Editing an antibody Fv against a DUF2188 protein

The starting design is an antibody Fv that sits against a loop and strand of a DUF2188 domain-containing protein from Campylobacterota.

Target: MSRVSVSKHEKGWQAKVAGNERASKVCSTQAECREYGIELAKKNNAEFTLHGRNGQIREKNSYGNDPRSIKG

Starting design: VH: EVQLVESGGGLVKPGGSLRLSCAASGFTFSEDIMHWVRQTPEKRLEWVATIDPDGDNKYFPDSVKGRFTISRDNAKNSLYLQMNSLRAEDTAVYYCARLDAFRINREPINNVVWGQGTTVTVSS VL: DIVMTQTPLSLSVTPGQPASISCKSSQRLSDDGGDDELNWYLQKPGQSPQLLIYYASYRASGVPDRFSGSGSGTDFTLKISRVEAEDVGVYYCMQNREKPLTFGGGTKVEIK

Structure prediction before any mutation:
Amino acid sequence: MSRVSVSKHEKGWQAKVAGNERASKVCSTQAECREYGIELAKKNNAEFTLHGRNGQIREKNSYGNDPRSIKG
Amino acid sequence: EVQLVESGGGLVKPGGSLRLSCAASGFTFSEDIMHWVRQTPEKRLEWVATIDPDGDNKYFPDSVKGRFTISRDNAKNSLYLQMNSLRAEDTAVYYCARLDAFRINREPINNVVWGQGTTVTVSS
Amino acid sequence: DIVMTQTPLSLSVTPGQPASISCKSSQRLSDDGGDDELNWYLQKPGQSPQLLIYYASYRASGVPDRFSGSGSGTDFTLKISRVEAEDVGVYYCMQNREKPLTFGGGTKVEIK
């Protein structure tokens, strides 16, 4: 399953797809990259993870599954 | 049930080495940030190391940086702490732990679990 | 490093009476509009620490509602509305806003 992560970057924040060498976007604020990363995860039916300044996970969302679905 | 069980503690002389292990069960170990925390004889709690879920990023306080190494084997649900160049001030009970909280769809949750601890004594 | 200052060092409480423990941080424990990264733990005699409160004010699962956390920014309080014998032990606050993760010095609570 593809994964989109937002994490601290030297010049601010980055939104990145797992497996890609380069960030999809570099942002000056966490909020900006969060919004971008969530939309990217929705488009890719991916997992979304937001990291805090110290690298810890602050938020997780999945956009590949309907919460009301039964998984077999 | 969610459990963390430390092992590998013992008595060691200053300058020596020791490897601690932590066996995890009851949760998806590979998804969690893991920590080591120690409790000194004076009952102070001190953070010792952190490793991210895939093992790529590792963090240490200055007091142990360069002497301690953290690693994980996600296939074996195991966390390790390699302690080198041990000093008397490293004497403590060592816990492996999950310590984090986060939000899922805005709902706050925590994943906090502490092990039972393993005792390391560094004495000449 | 964020210094966590916990007061008092000890409390002797008559059963059924309230108790209050203060934790002050040298820096704000929230960033980027996020939660206060402050946990409260109880370490009962002979046990490992157990989580009582996270994000300053949320009770962990299974924690009785006589425990409550409050405060924001740099000033945090843990309250026990009616102390019971099982509440004895050492209470610690911890911040997870930045590394190194740091703990308060502890507050020993005893029944008197």

HC and LC denote the binder's heavy and light chains, each numbered sequentially. The third HC binding loop runs along target Ile57 to Asn61, pairing backbone with backbone, while acidic LC residues form salt bridges with target Arg53 and Arg58. All structures and effects on binding here are computed, not measured.

1. HC Ile33 rests against target Gln56. Which way does affinity move with Ile33 to Phe? Prediction: upward, and this becomes the running best. The ring covers target Gly55 as well, which probably outweighs a lost hydrogen bond between the LC Asn96 backbone and target Gln56.

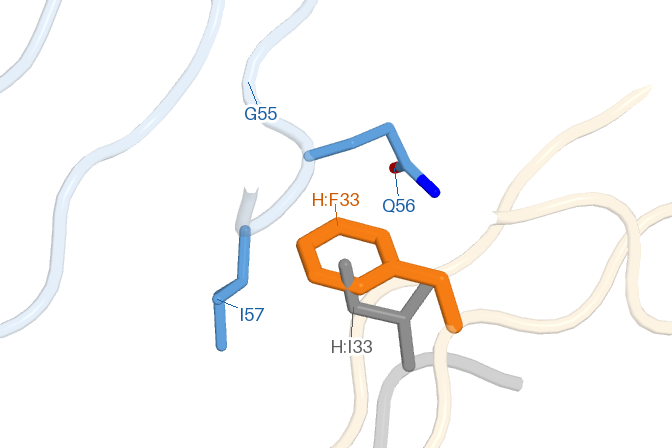
HC Ile33 to Phe, with the old side chain gray, the new one orange, and target Gly55, Gln56 and Ile57 blue. Here and below, any dashes link polar atoms that lie close in one sampled model; the description keeps to bonds found in a majority of the models.

2. LC Lys99 hydrogen-bonds to the backbone of target Asn54. Should Lys99 to Asn be avoided? Prediction: no, it boosts binding and is kept. The new side chain only grazes Asn54, but LC Asn96 gains a hydrogen bond to target Gln56. Shedding positive charge near an arginine-rich surface may also help.

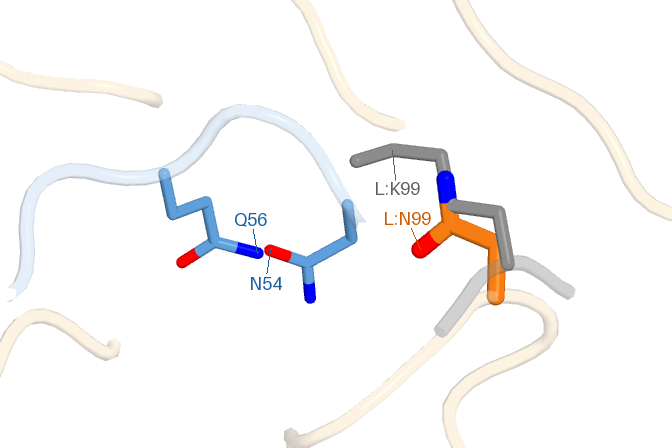
LC Lys99 to Asn, with target Asn54 and Gln56.

3. HC His35 lightly brushes target Gln56. Is binding lost with His35 to Ser? Prediction: yes, it declines, so histidine stays. Serine makes no lasting target contact, although HC Phe33 now reaches target Ile57. Histidine's bulk may support the surrounding site.

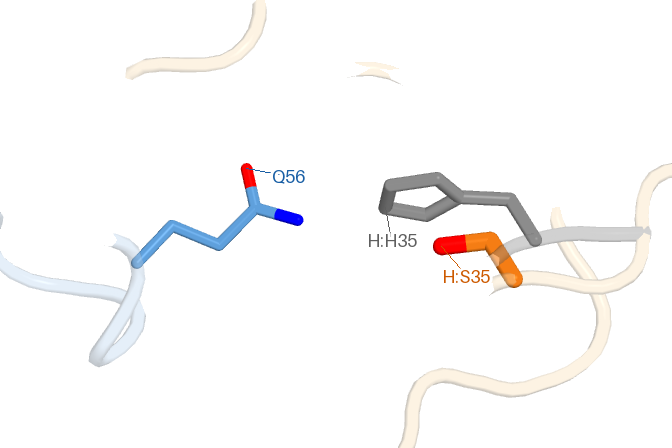
HC His35 to Ser, with target Gln56.

4. HC Asn105 hydrogen-bonds with target Lys60, Asn61 and Ser62, and LC Asn96 with target Asn54, Gln56 and Arg58. Does HC Asn105 to Trp plus LC Asn96 to Tyr beat the running best? Prediction: no, it is a far poorer binder, and both edits are dropped. The binder shifts, and of those bonds only the ones to Asn61 and Arg58 survive. Bulky rings probably disrupt the polar network, though neither edit can be blamed alone.

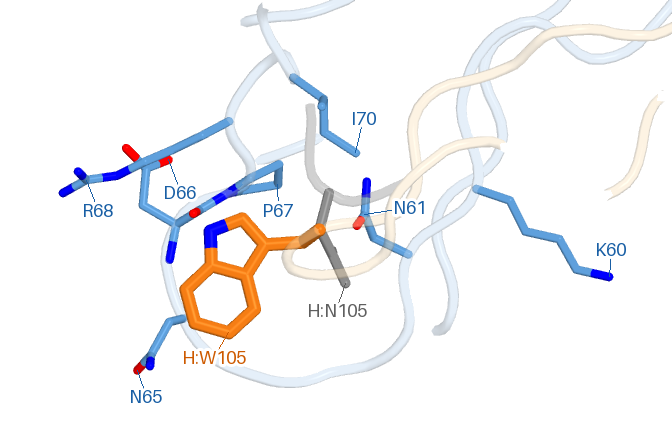
HC Asn105 to Trp, with target residues including Lys60 and Asn61.

5. HC Arg106 has only a glancing contact with target Asn61. Should we expect Arg106 to Lys to boost binding? Prediction: no, expect about the same, so the running best stands. Lysine keeps both the charge and the faint contact, which may be why little changes.

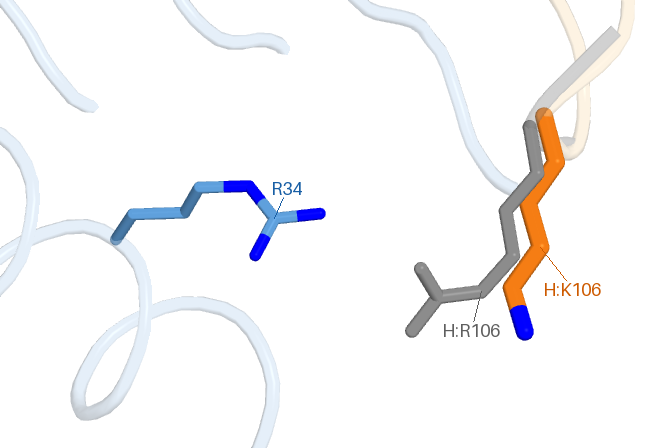
HC Arg106 to Lys, with target Arg34.

6. LC Asp31 lies against target Trp13, Gln30 and Arg53, forming a salt bridge with the last. Where does affinity go with Asp31 to Glu? Prediction: upward, and the edit is carried forward. Glutamate retains the bridge and the Trp13 and Gln30 contacts, while both it and LC Arg97 stop packing against Arg53. Its extra carbon may allow more comfortable spacing of the charges.

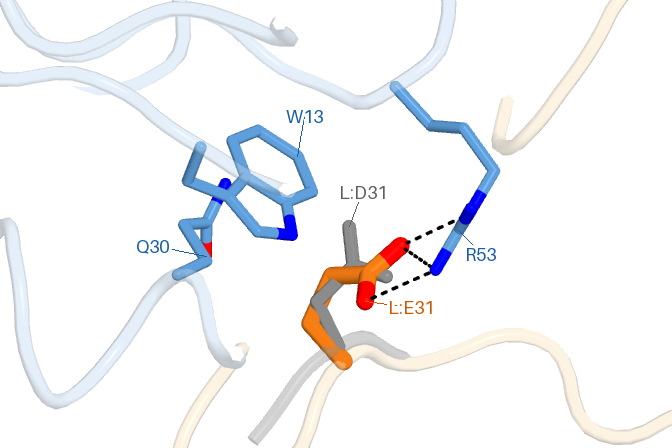
LC Asp31 to Glu, with target Trp13, Gln30 and Arg53.

7. HC Phe33 covers target Gly55 and Gln56. Should we steer clear of Phe33 to Trp? Prediction: not necessarily; it is neutral, and phenylalanine remains. Tryptophan covers the same two residues, suggesting that one ring is enough.

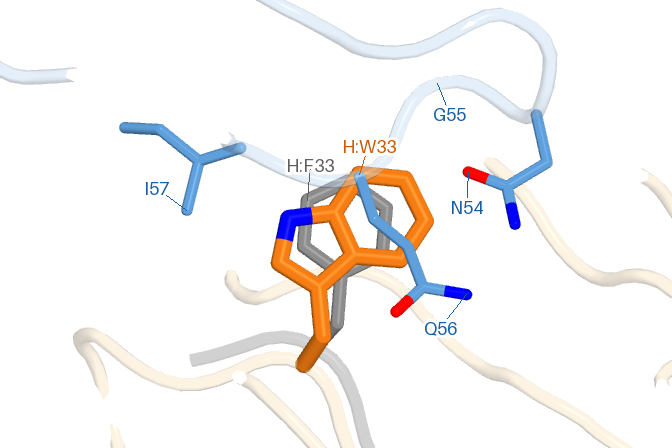
HC Phe33 to Trp, with target Asn54 through Ile57.

8. LC Glu31 meets target Trp13 and Gln30 and pairs with the charge of Arg53. Does Glu31 to Tyr cost binding? Prediction: yes, a great deal, so glutamate stays. Tyrosine leans on Gln30 and Arg53 and hydrogen-bonds to the latter, but loses the salt bridge and the Trp13 contact. A neutral hydrogen bond seems a poor substitute for a charge pair here.

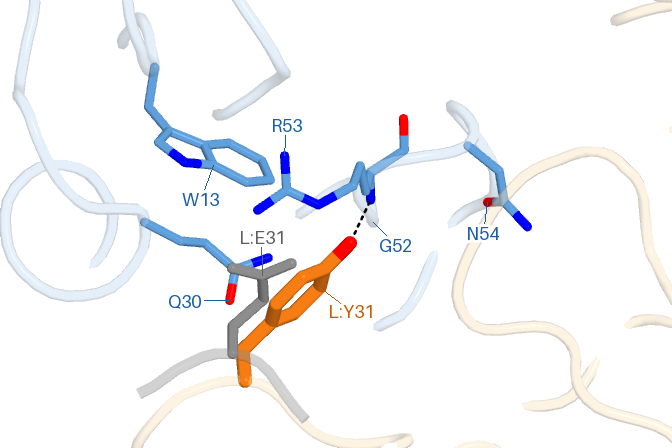
LC Glu31 to Tyr, with target residues including Trp13, Gln30 and Arg53.

9. HC Asn105 bonds along target Lys60 to Ser62, while LC Glu37 lies against target Arg58 in a salt bridge. Does HC Asn105 to Gln with LC Glu37 to Trp make a better binder? Prediction: no, a poorer one, and neither is kept. Glutamine packs and bonds with Asn61 alone; tryptophan touches Arg58 without pairing its charge. Either loss could be responsible, despite a new hydrogen bond from LC Asp32 to the target Gln30 backbone.

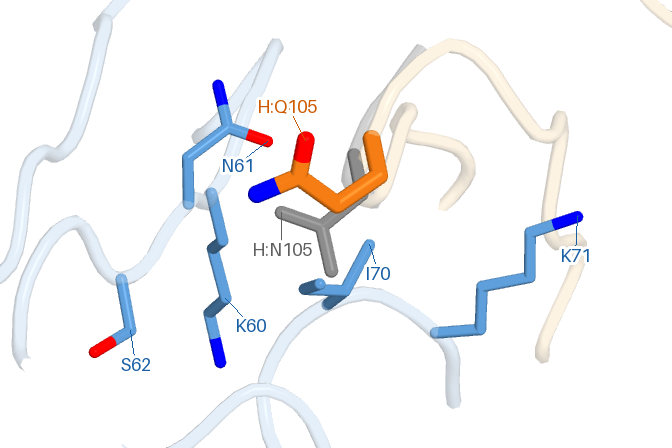
HC Asn105 to Gln, with target residues including Lys60, Asn61 and Ser62.

10. HC Phe33 sits on target Gly55 and Gln56, and HC Arg103 pairs its backbone with target Arg58 and Lys60. Should we expect a boost from Phe33 to Tyr plus Arg103 to Lys? Prediction: no, expect a decline, so the running best holds. The backbone pairing persists, tyrosine bonds to the Gly55 backbone and reaches target Ile57, and HC His35 bonds to Gln56. These contacts do not explain the decline.

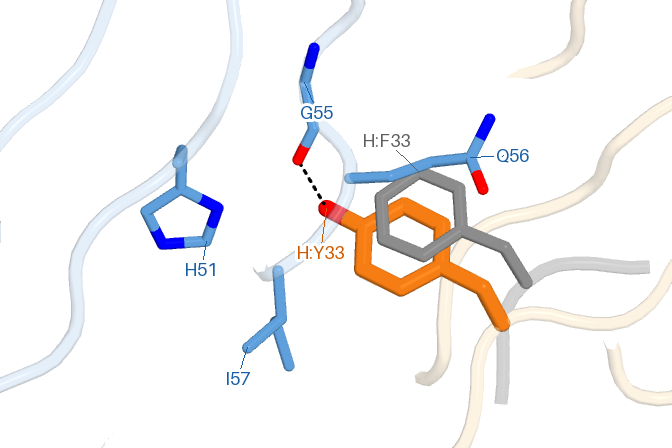
HC Phe33 to Tyr, with target His51, Gly55, Gln56 and Ile57.

11. HC Phe102 nestles against target Ile57, Arg58 and Lys60, while HC Arg106 skims target Asn61. Which way does affinity move with Phe102 to Leu and Arg106 to Gly? Prediction: upward, and both join the running best. The contact partners are unchanged. Leucine may fit better, or glycine may relax the loop and remove unfavorable charge; this round cannot separate the two.

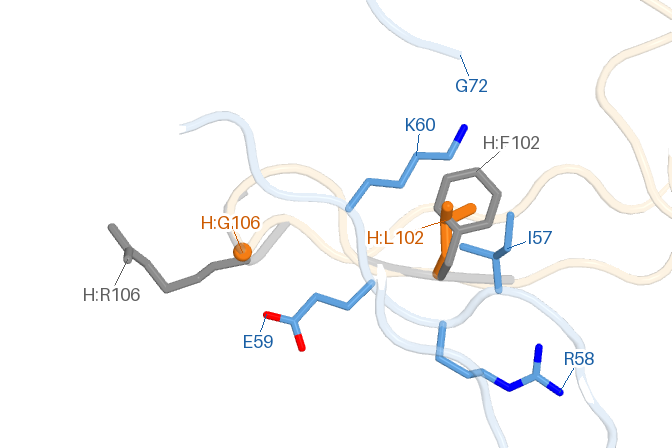
HC Phe102 to Leu and Arg106 to Gly, with target residues including Ile57 through Lys60.

12. HC Ala101 grazes target Ile57 and Arg58, and LC Arg97 sits near the likewise positive target Arg53. Should HC Ala101 to Gln with LC Arg97 to Met be avoided? Prediction: not necessarily; the pair is neutral and is not adopted. Glutamine stays peripheral, methionine brushes target Arg53 and Asn54, and LC Glu31 settles against Arg53. Perhaps the repulsion costs little.

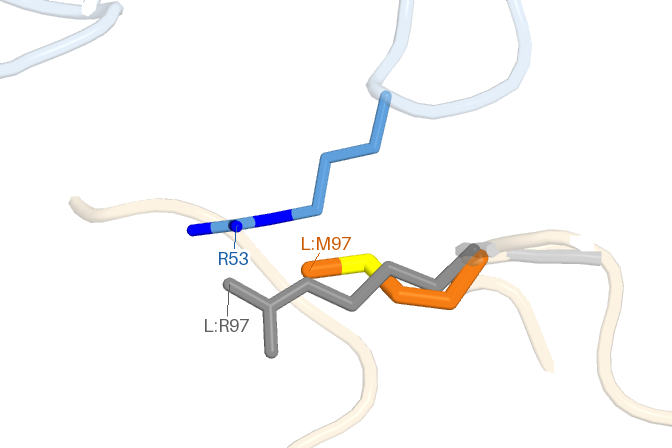
LC Arg97 to Met, with target Arg53.

13. HC Arg103 holds target Arg58 and Lys60 through backbone hydrogen bonds. Is binding lost with Arg103 to Lys alone? Prediction: yes, it declines, and arginine is retained. Both bonds survive, so the contacts offer no explanation. The result does suggest that this edit contributes to the decline in round 10.

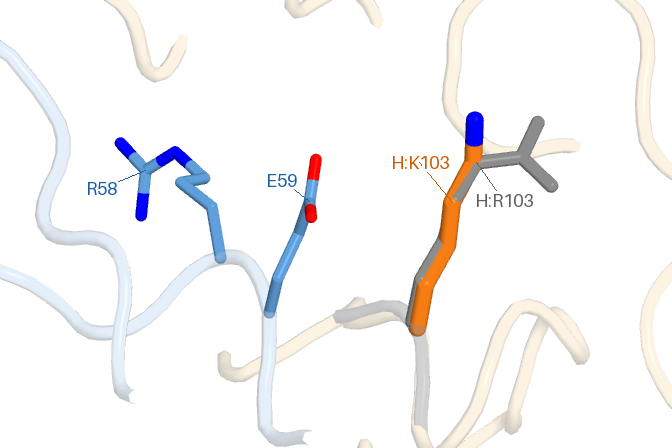
HC Arg103 to Lys, with target Arg58 and Glu59.

14. LC Arg97 lies near target Arg53, and LC Glu98 just reaches target Arg53 and Asn54. Does Arg97 to Phe plus Glu98 to Arg outdo the running best? Prediction: no, they are on par, and neither edit is kept. Both new side chains press against Arg53, and HC Phe33 reaches target Ile57. The repelling charge has moved one position along, possibly offsetting the added packing.

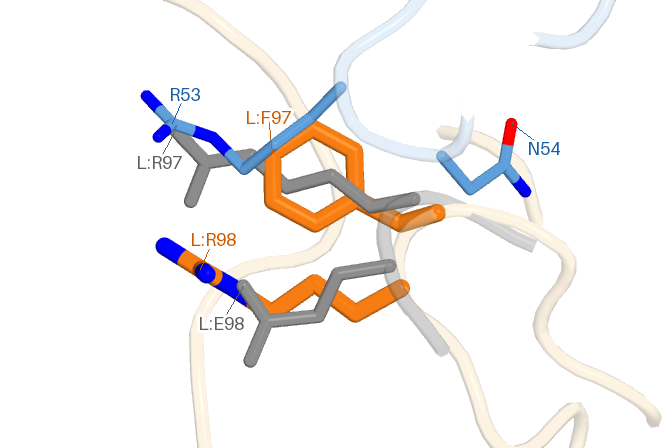
LC Arg97 to Phe and Glu98 to Arg, with target Arg53 and Asn54.

15. HC Ala101 still skims target Ile57 and Arg58, and LC Arg97 still neighbors target Arg53. Should we expect a boost from HC Ala101 to Phe with LC Arg97 to Tyr? Prediction: no, expect little change, leaving the running best in place. Phenylalanine hardly engages, while tyrosine packs and hydrogen-bonds with Arg53, and LC Glu31 also rests on it. Extra contacts there apparently add little.

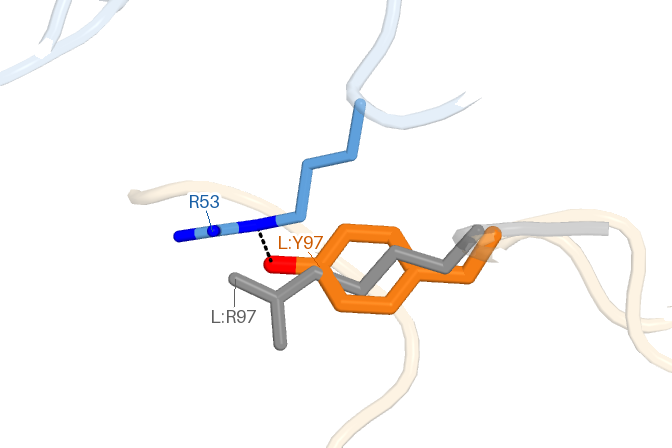
LC Arg97 to Tyr, with target Arg53.

The overall best design comes from round 11 and is predicted to bind far better than the start. It carries HC Ile33 to Phe, Phe102 to Leu and Arg106 to Gly, with LC Asp31 to Glu and Lys99 to Asn.

Final design: VH: EVQLVESGGGLVKPGGSLRLSCAASGFTFSEDFMHWVRQTPEKRLEWVATIDPDGDNKYFPDSVKGRFTISRDNAKNSLYLQMNSLRAEDTAVYYCARLDALRINGEPINNVVWGQGTTVTVSS VL: DIVMTQTPLSLSVTPGQPASISCKSSQRLSEDGGDDELNWYLQKPGQSPQLLIYYASYRASGVPDRFSGSGSGTDFTLKISRVEAEDVGVYYCMQNRENPLTFGGGTKVEIK

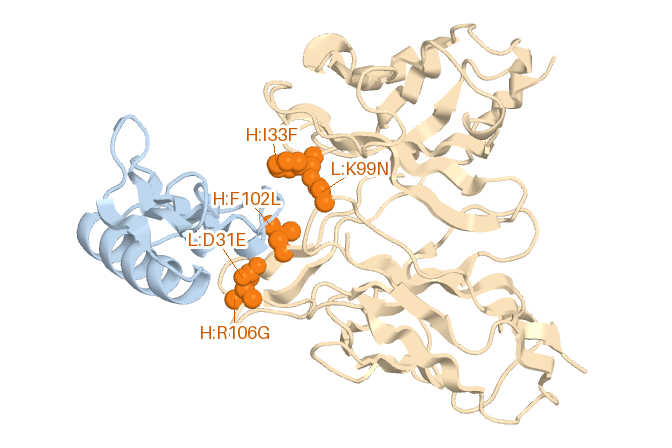
The final complex, with the target pale blue, the binder pale orange and side chains that differ from the start as orange spheres.

So what does this target want? The predictions favor acidic partners for its arginines: LC Glu31 for target Arg53, in preference to aspartate and especially tyrosine, and probably LC Glu37 for target Arg58. They favor an aromatic ring at HC position 33 over target Gly55 and Gln56, and asparagine over lysine at LC position 99. Along the target strand, they favor hydrophobic HC Leu102, tested only together with HC Gly106, and backbone pairing by HC Arg103.

The small amides HC Asn105 and LC Asn96 carry the modelled hydrogen-bond network, and paired edits that enlarge them fare worse. The predictions also argue against serine at HC position 35 and lysine at HC position 103, and show no gain from the combinations tried at HC position 101 and LC positions 97 and 98.